A surface that mixes charged, polar and aromatic groups poses a double problem: a binder must cover its rings without leaving buried polar atoms short of partners. The target here, a PBECR2 nuclease fold domain-containing protein from Clostridium, offered such a site, with a helix bearing histidines and lysines beside strands bearing tyrosines. All structures and outcomes below were computed, so the verdicts reflect predictions, not measured affinities.

Target sequence: MGKTSEYMKIGTLTKEIATLKNFKYPGKVYAAPGVLKHIQKHKDKFSKTISNNLLSTMENILNDPDYVGCAPDKEGTSLELIKRIGDNMLLAIQFDTIDNYIYVASLYPITEAKLDNRLNSKRIVKV

Starting minibinder: MNYEEVLEDLEEIFNAWENGDEERFEELAREFYEKYAEDIDLKELREAAEELAKEEKGSESDGIMLMAEDVVEIFEEEQ

This is the structural model for those sequences.
């Protein structure tokens, strides 16, 4: 059985979005149960609407981000997808080269100052 | 204190955590606290988790560090 058989599929990363920051692996995106529990446990960082709808929020960020970026040391295997949903919510995804799937690494809000800095440094681009 | 035993216990906690077995995770994490809290501080706990994560690749390495944050919270709660 593949590793993702018990993971939650949150959506599909399109090639169009992936290529904005040279992510090489468009396809299905999964979250391990423990990652979901961890995110839910720290929901006080989010608005109530986001907290009550975490899976659909992640899917919406994945399908329709406002910005796409990548950490400088992880080019080709990671993406940072950002959508303004009240807060600027960042969904971090990464490709697991051992088991060949895309996984959710984290979900968290970023400040306007941090967003502006990443735009100015070209770490992120507007979609 | 046996450092290899610490890593083995953390790996058992991670397996429960990754599978979303919250009751088992909390049970194991509190047992870990009772067993080791007089011997390791939070910095040493994070270092042990980093060592365990370094042995893994891909999503498990990232997951171990998230699990470690949750174990640190239990240590802080119990103090």
């Amino acid at each position: 059985m593949g590793k993702t058989s018990e993971y939650m599929k949150i959506g599909t990363l399109t090639k169009e979005i992936a290529t904005l920051k040279n992510f090489k692996y468009p396809g299905k995106v999964y979250a391990a149960p423990g990652v979901l529990k961890h995110i839910q446990k720290h929901k006080d960082k989010f608005s109530k609407t986001i907290s009550n709808n975490l899976l659909s929020t992640m899917e919406n960020i994945l399908n329709d981000p406002d910005y796409v970026g990548c950490a400088p040391d992880k080019e080709g295997t990671s993406l940072e997808l950002i959508k303004r949903i009240g807060d600027n919510m960042l969904l971090a995804i990464q490709f697991d080269t051992i088991d060949n799937y895309i996984y959710v690494a984290s979900l968290y809000p970023i400040t306007e100052a941090k967003l502006d800095n990443r735009l100015n440094s070209k770490r992120i681009v507007k979609v | 204190m046996n450092y290899e035993e610490v890593l083995e216990d953390l790996e058992e906690i991670f397996n429960a955590w990754e599978n979303g077995d919250e009751e088992r995770f909390e049970e194991l994490a509190r047992e870990f606290y009772e067993k080791y809290a007089e011997d390791i501080d939070l910095k040493e706990l994070r270092e042990a988790a980093e060592e365990l994560a370094k042995e893994e690749k891909g999503s498990e390495s990232d997951g171990i560090m998230l699990m470690a944050e949750d174990v640190v919270e239990i240590f802080e709660e119990e103090q």

The 79-residue binder met the target mainly through its first and fourth helices. From the first, Trp17 lay against target Gly34, Val35 and His38. The fourth reached from target Asp96 and Tyr103 across to His38 and His42. Each mutant was made from the best design so far and compared with it.

The predicted summary for A37G was a neutral change. Neither alanine nor glycine at this position in the binder's second helix kept a lasting contact with the target. A salt bridge appeared elsewhere, between binder Glu22 and target Lys41, without a net benefit, and the mutation was not kept.

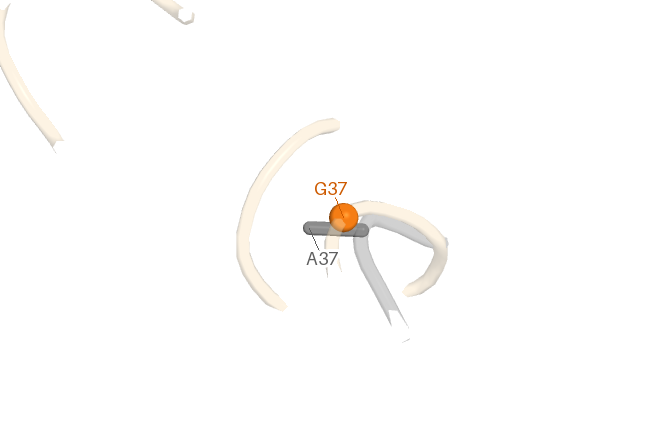
A37G, with the old side chain gray and the new one orange; target residues, blue in these close-ups, are too distant to appear. Dashes in these pictures mark polar contacts in a single prediction; the text follows the consensus of the predictions, so the two can differ.

For predicted binding, K57G was harmful. Lys57, in a binder loop, had rested against target Ile98, and the mutant could not be placed reliably on the target. Losing the lysine's hydrocarbon stem, or loosening the loop, may have been costly in this background.

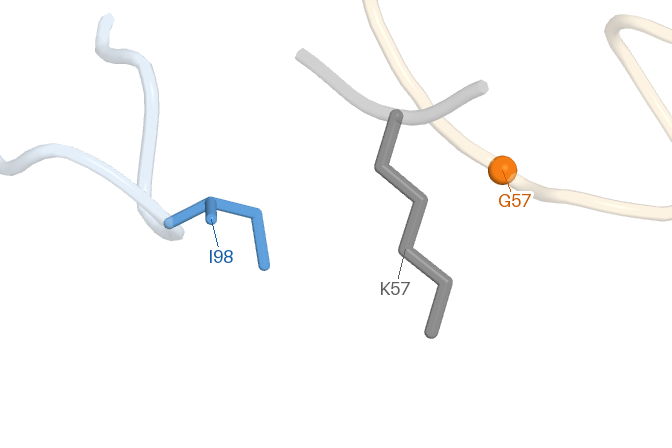
K57G overlaid on the earlier pose, with target Ile98.

The A29G mutant was predicted to engage the target less strongly than the starting design, and its placement was uncertain. Ala29, in the binder's second helix, had made no persistent contact, so the interface offered no explanation. Glycine may have destabilized the helix.

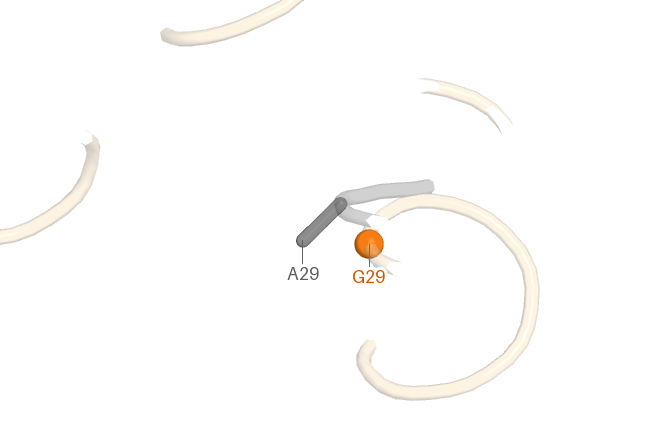
A29G overlaid on the earlier pose, with no target residue near enough to show.

L66Y pushed predicted binding downward. Leu66, on the binder's fourth helix, had packed against target His38, whereas the tyrosine mutant found no dependable binding arrangement. A large, rigid ring with a hydroxyl group may have been too much for that space.

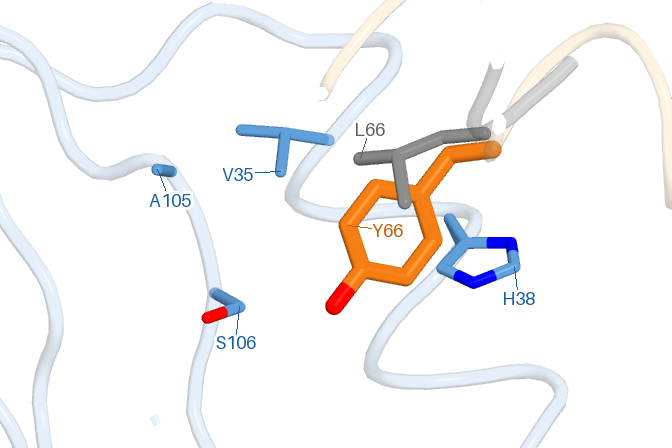
L66Y, with target Val35, His38, Ala105 and Ser106.

As a result of Y3M, predicted affinity was neither gained nor lost. Both side chains, early in the binder's first helix, lacked sustained contact with the target, so the exchange had little to act on. Tyr3 stayed.

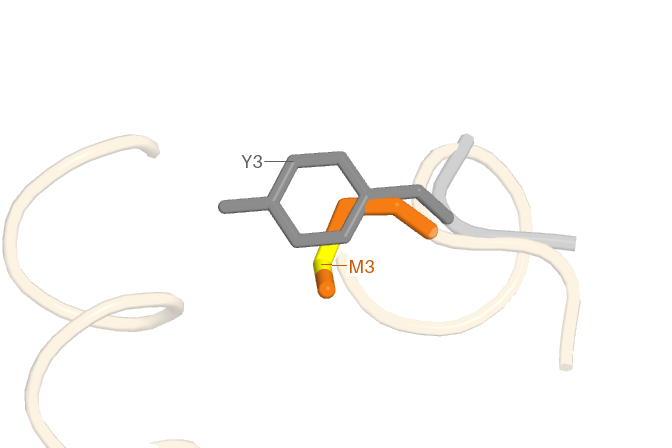
Y3M, with no target residue close enough to draw.

G20V amounted to a predicted setback. Gly20, in the loop after the binder's first helix, had only grazed target Pro33, Gly34 and Lys37. With valine, the modelled complex became unreliable. A branched side chain may have crowded the target or resisted a turn that glycine makes easily.

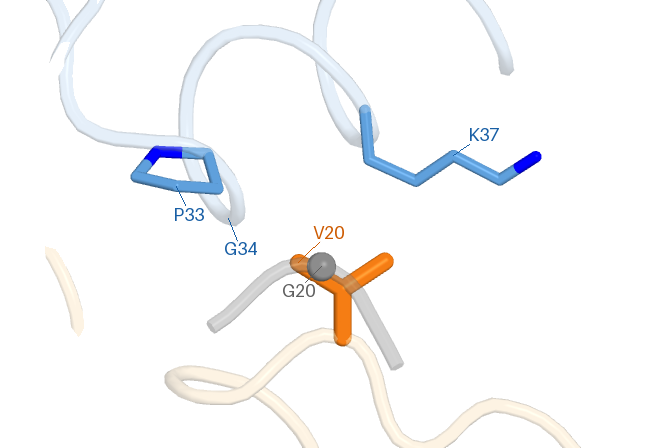
G20V, with target Pro33, Gly34 and Lys37.

For binding to the target, L66V was predicted to be harmful, and it left no trustworthy model of the complex. Valine is shorter than leucine and less suited to helices, so it may have fallen short of target His38. With tyrosine also disfavored, leucine's particular size and shape seemed to matter.

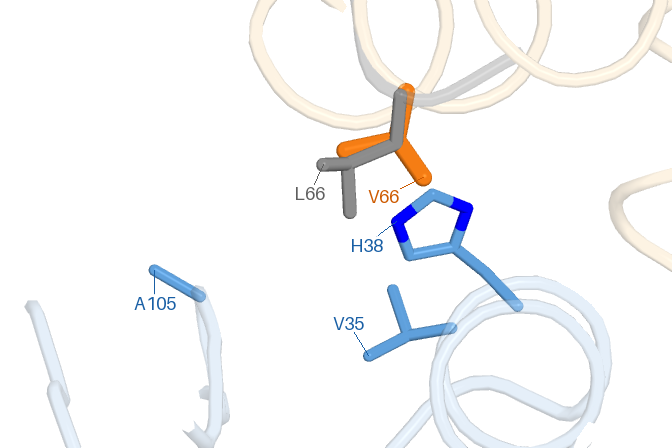
L66V, with target Val35, His38 and Ala105.

The D70L mutant was expected to bind less strongly than the starting design. Asp70, on the binder's fourth helix, had hydrogen-bonded to target His38, which a leucine side chain cannot do. The mutant's placement was doubtful, but the result suggested a need for a polar partner here.

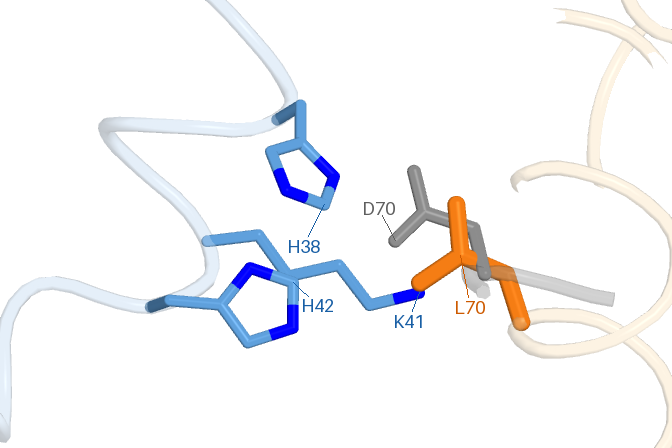
D70L overlaid on the earlier pose, with target His38, Lys41 and His42.

D62N moved predicted binding upward. Asp62, on the binder's fourth helix, had packed against target Tyr103 and hydrogen-bonded to it. Asparagine gave up that bond but kept the packing, added contact with target Ala105, and hydrogen-bonded to the Ala105 backbone. The bridge from binder Glu22 to target Lys41 also appeared. An amide can donate hydrogen bonds and is cheaper to bury than a carboxylate, which plausibly suited this strand. This mutant became the best design so far.

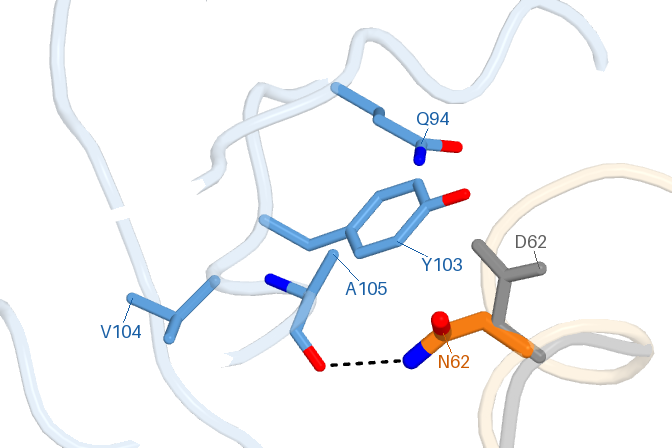
D62N, with target Gln94, Tyr103, Val104 and Ala105.

With G58N, predicted affinity was essentially unchanged. Gly58, in a binder loop, had just brushed target Asp96 and Tyr103. Asparagine packed against Asp96 and hydrogen-bonded to target Thr97, while its backbone bonded to Tyr103. The added contacts may only have repaid the cost of removing water from polar groups, and the mutation was dropped.

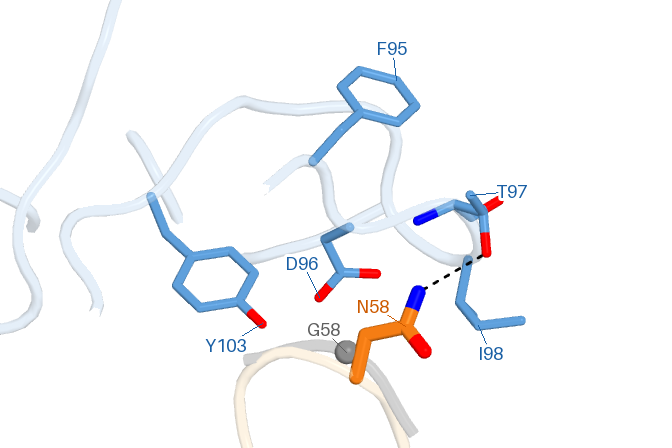
G58N, with target Phe95, Asp96, Thr97, Ile98 and Tyr103.

The computed verdict on G58Y was a large setback, with no credible placement on the target. Since asparagine had been tolerated, glycine itself was not essential. More likely, a tyrosine ring was too bulky for the space beside target Asp96 and Tyr103.

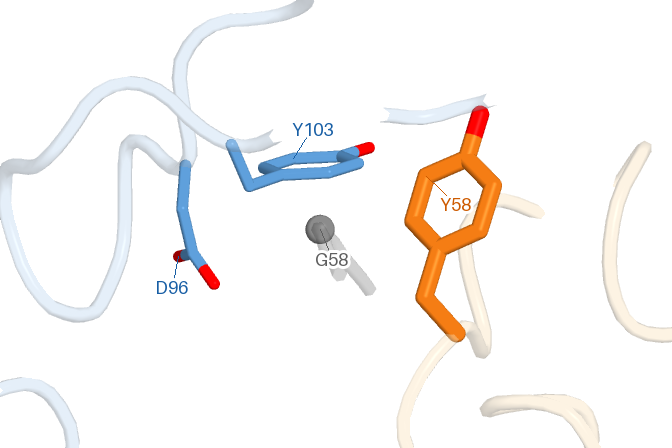
G58Y overlaid on the earlier pose, with target Asp96 and Tyr103.

For predicted binding, D70T was very harmful. In the best design so far, binder Asp70 both hydrogen-bonded to target His38 and formed a salt bridge with target Lys41. The threonine mutant had no reliable binding geometry. Together with D70L, this suggested that polarity alone was insufficient and that the carboxylate's charge or reach mattered.

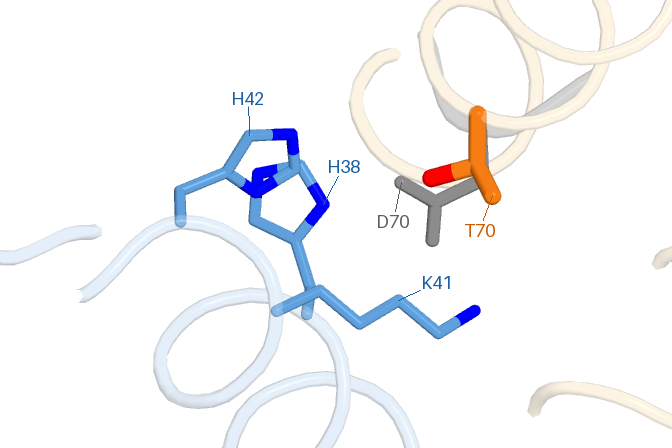
D70T overlaid on the earlier pose, with target His38, Lys41 and His42.

The E18W mutant was predicted to engage the target far more strongly than the best design so far. Glu18, in the binder's first helix, had made a hydrogen bond to target Tyr7 and a backbone-to-backbone bond with target Gly34. Tryptophan retained both and also packed against Tyr7 and target Ala32. Its indole probably helped by covering nonpolar surface while still offering a polar NH. The mutation was carried forward alongside D62N.

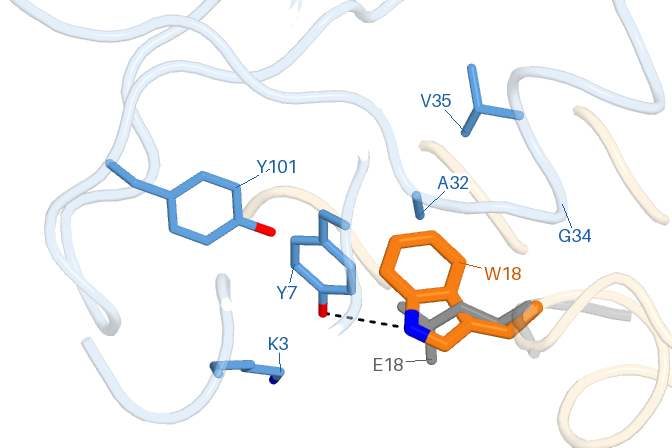
E18W, with target Lys3, Tyr7, Ala32, Gly34, Val35 and Tyr101.

Together, R46K/S59A/E60L drove predicted binding sharply downward. Position 46, in the binder's third helix, had no lasting target contact either way. On the fourth helix, Ala59 lost serine's side-chain hydrogen bonds to target Asp96 and Tyr101, while Leu60 lost glutamate's salt bridge with target Lys3.

Other contacts shifted too. Binder Trp18 packed on target Tyr103 instead of Tyr7, Asn19 gained a hydrogen bond to Tyr7, Glu22 switched from target Lys41 to Lys37, and Lys57 left target Ile98. The damage could not be assigned to any one mutation.

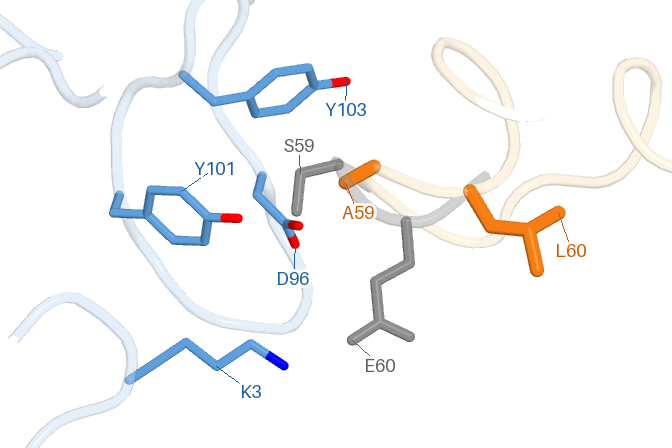
S59A and E60L, with target Lys3, Asp96, Tyr101 and Tyr103.

As a result of W18F/S59T/E60P, much predicted affinity was lost, and the binder's position became uncertain. Phenylalanine lacked the indole NH for target Tyr7, threonine added a branch near target Asp96 and Tyr101, and proline removed the charge facing target Lys3 while constraining the fourth helix. Any of these could have contributed.

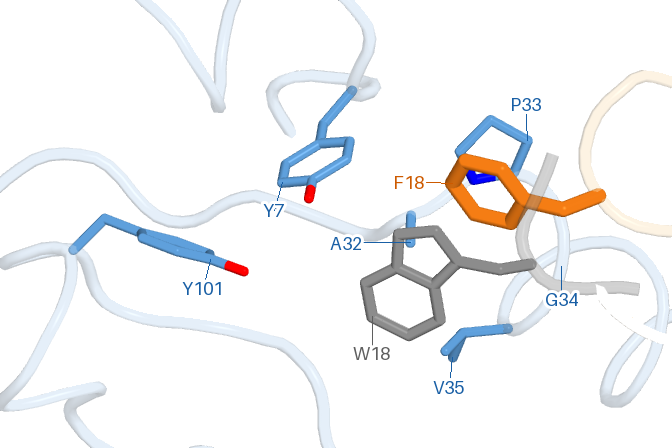
W18F overlaid on the earlier pose, with target Tyr7, Ala32, Pro33, Gly34, Val35 and Tyr101.

E22M came out as a neutral change in the predictions. In the binder's second helix, methionine preserved glutamate's packing against target Lys37 but lost the salt bridge with target Lys41. Binder Glu73 then paired with Lys41, perhaps compensating. Glu22 was retained.

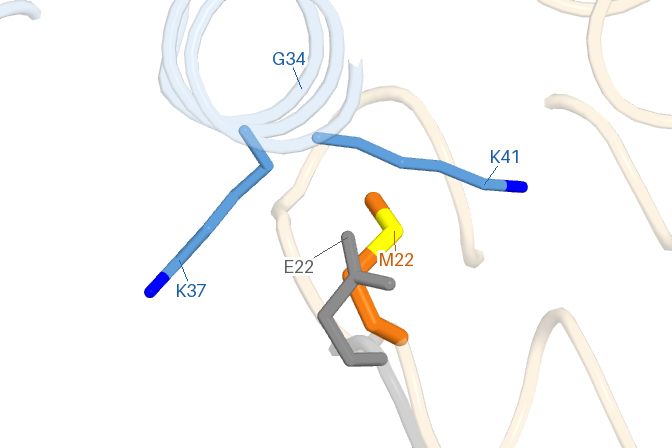
E22M, with target Gly34, Lys37 and Lys41.

For binding to the target, N19R/K57G/S59A was predicted to be beneficial. Arg19, in the binder's first helix, only skimmed the target near Pro33, much as asparagine had, and Gly57 kept just a faint contact with target Ile98. Ala59 gave up serine's side-chain hydrogen bonds but kept its backbone bond to target Asp96 and packed against Asp96, Tyr101 and Tyr103.

A methyl group may have suited those aromatic surroundings, but no mutant isolated its effect. K57G had hurt on its own and S59A had been part of a disfavored combination, so context evidently mattered. All three mutations were kept.

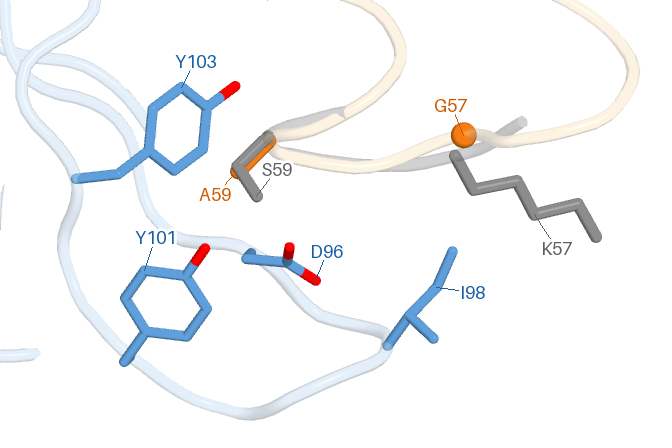
S59A and K57G, with target Asp96, Ile98, Tyr101 and Tyr103.

The best design overall thus carried E18W/N19R/K57G/S59A/D62N. It was predicted to bind far better than the starting design, with a confidently modelled interface.

Final sequence: MNYEEVLEDLEEIFNAWWRGDEERFEELAREFYEKYAEDIDLKELREAAEELAKEEGGAESNGIMLMAEDVVEIFEEEQ

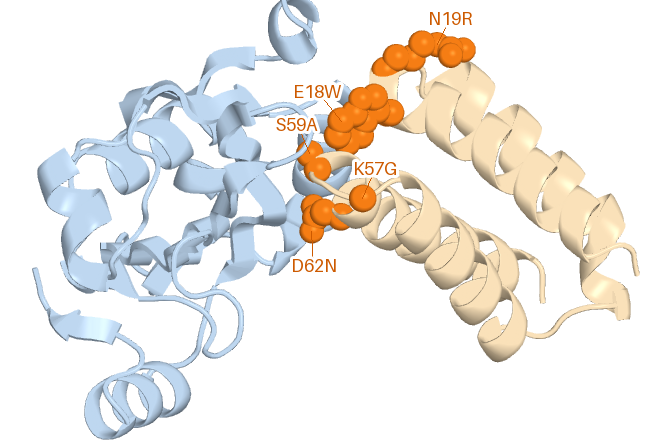
The final complex, with the target pale blue, the binder pale orange and the side chains changed from the start as orange spheres.

For this target, the predictions favored tryptophan at binder position 18, covering target Tyr7 and Ala32, and a neutral amide at 62, bonding to the backbone of target Ala105. Facing target His38, they favored leucine at 66 and a carboxylate at 70 that also reached target Lys41. Binder Trp17, Glu69 and Glu73 lined the same target helix, though they were never varied. A small residue at 59 fitted against target Asp96, Tyr101 and Tyr103. Glutamate at 60 paired with target Lys3 and seemed worth keeping, although it was only ever replaced alongside other mutations.

The predictions disfavored branching at binder position 20, a bulky ring at 58, tyrosine or valine at 66, uncharged replacements at 70, and glycine at helical position 29. They also favored judging the loop and helix around 57 to 60 as a unit, since the same mutation there could accompany either a gain or a loss.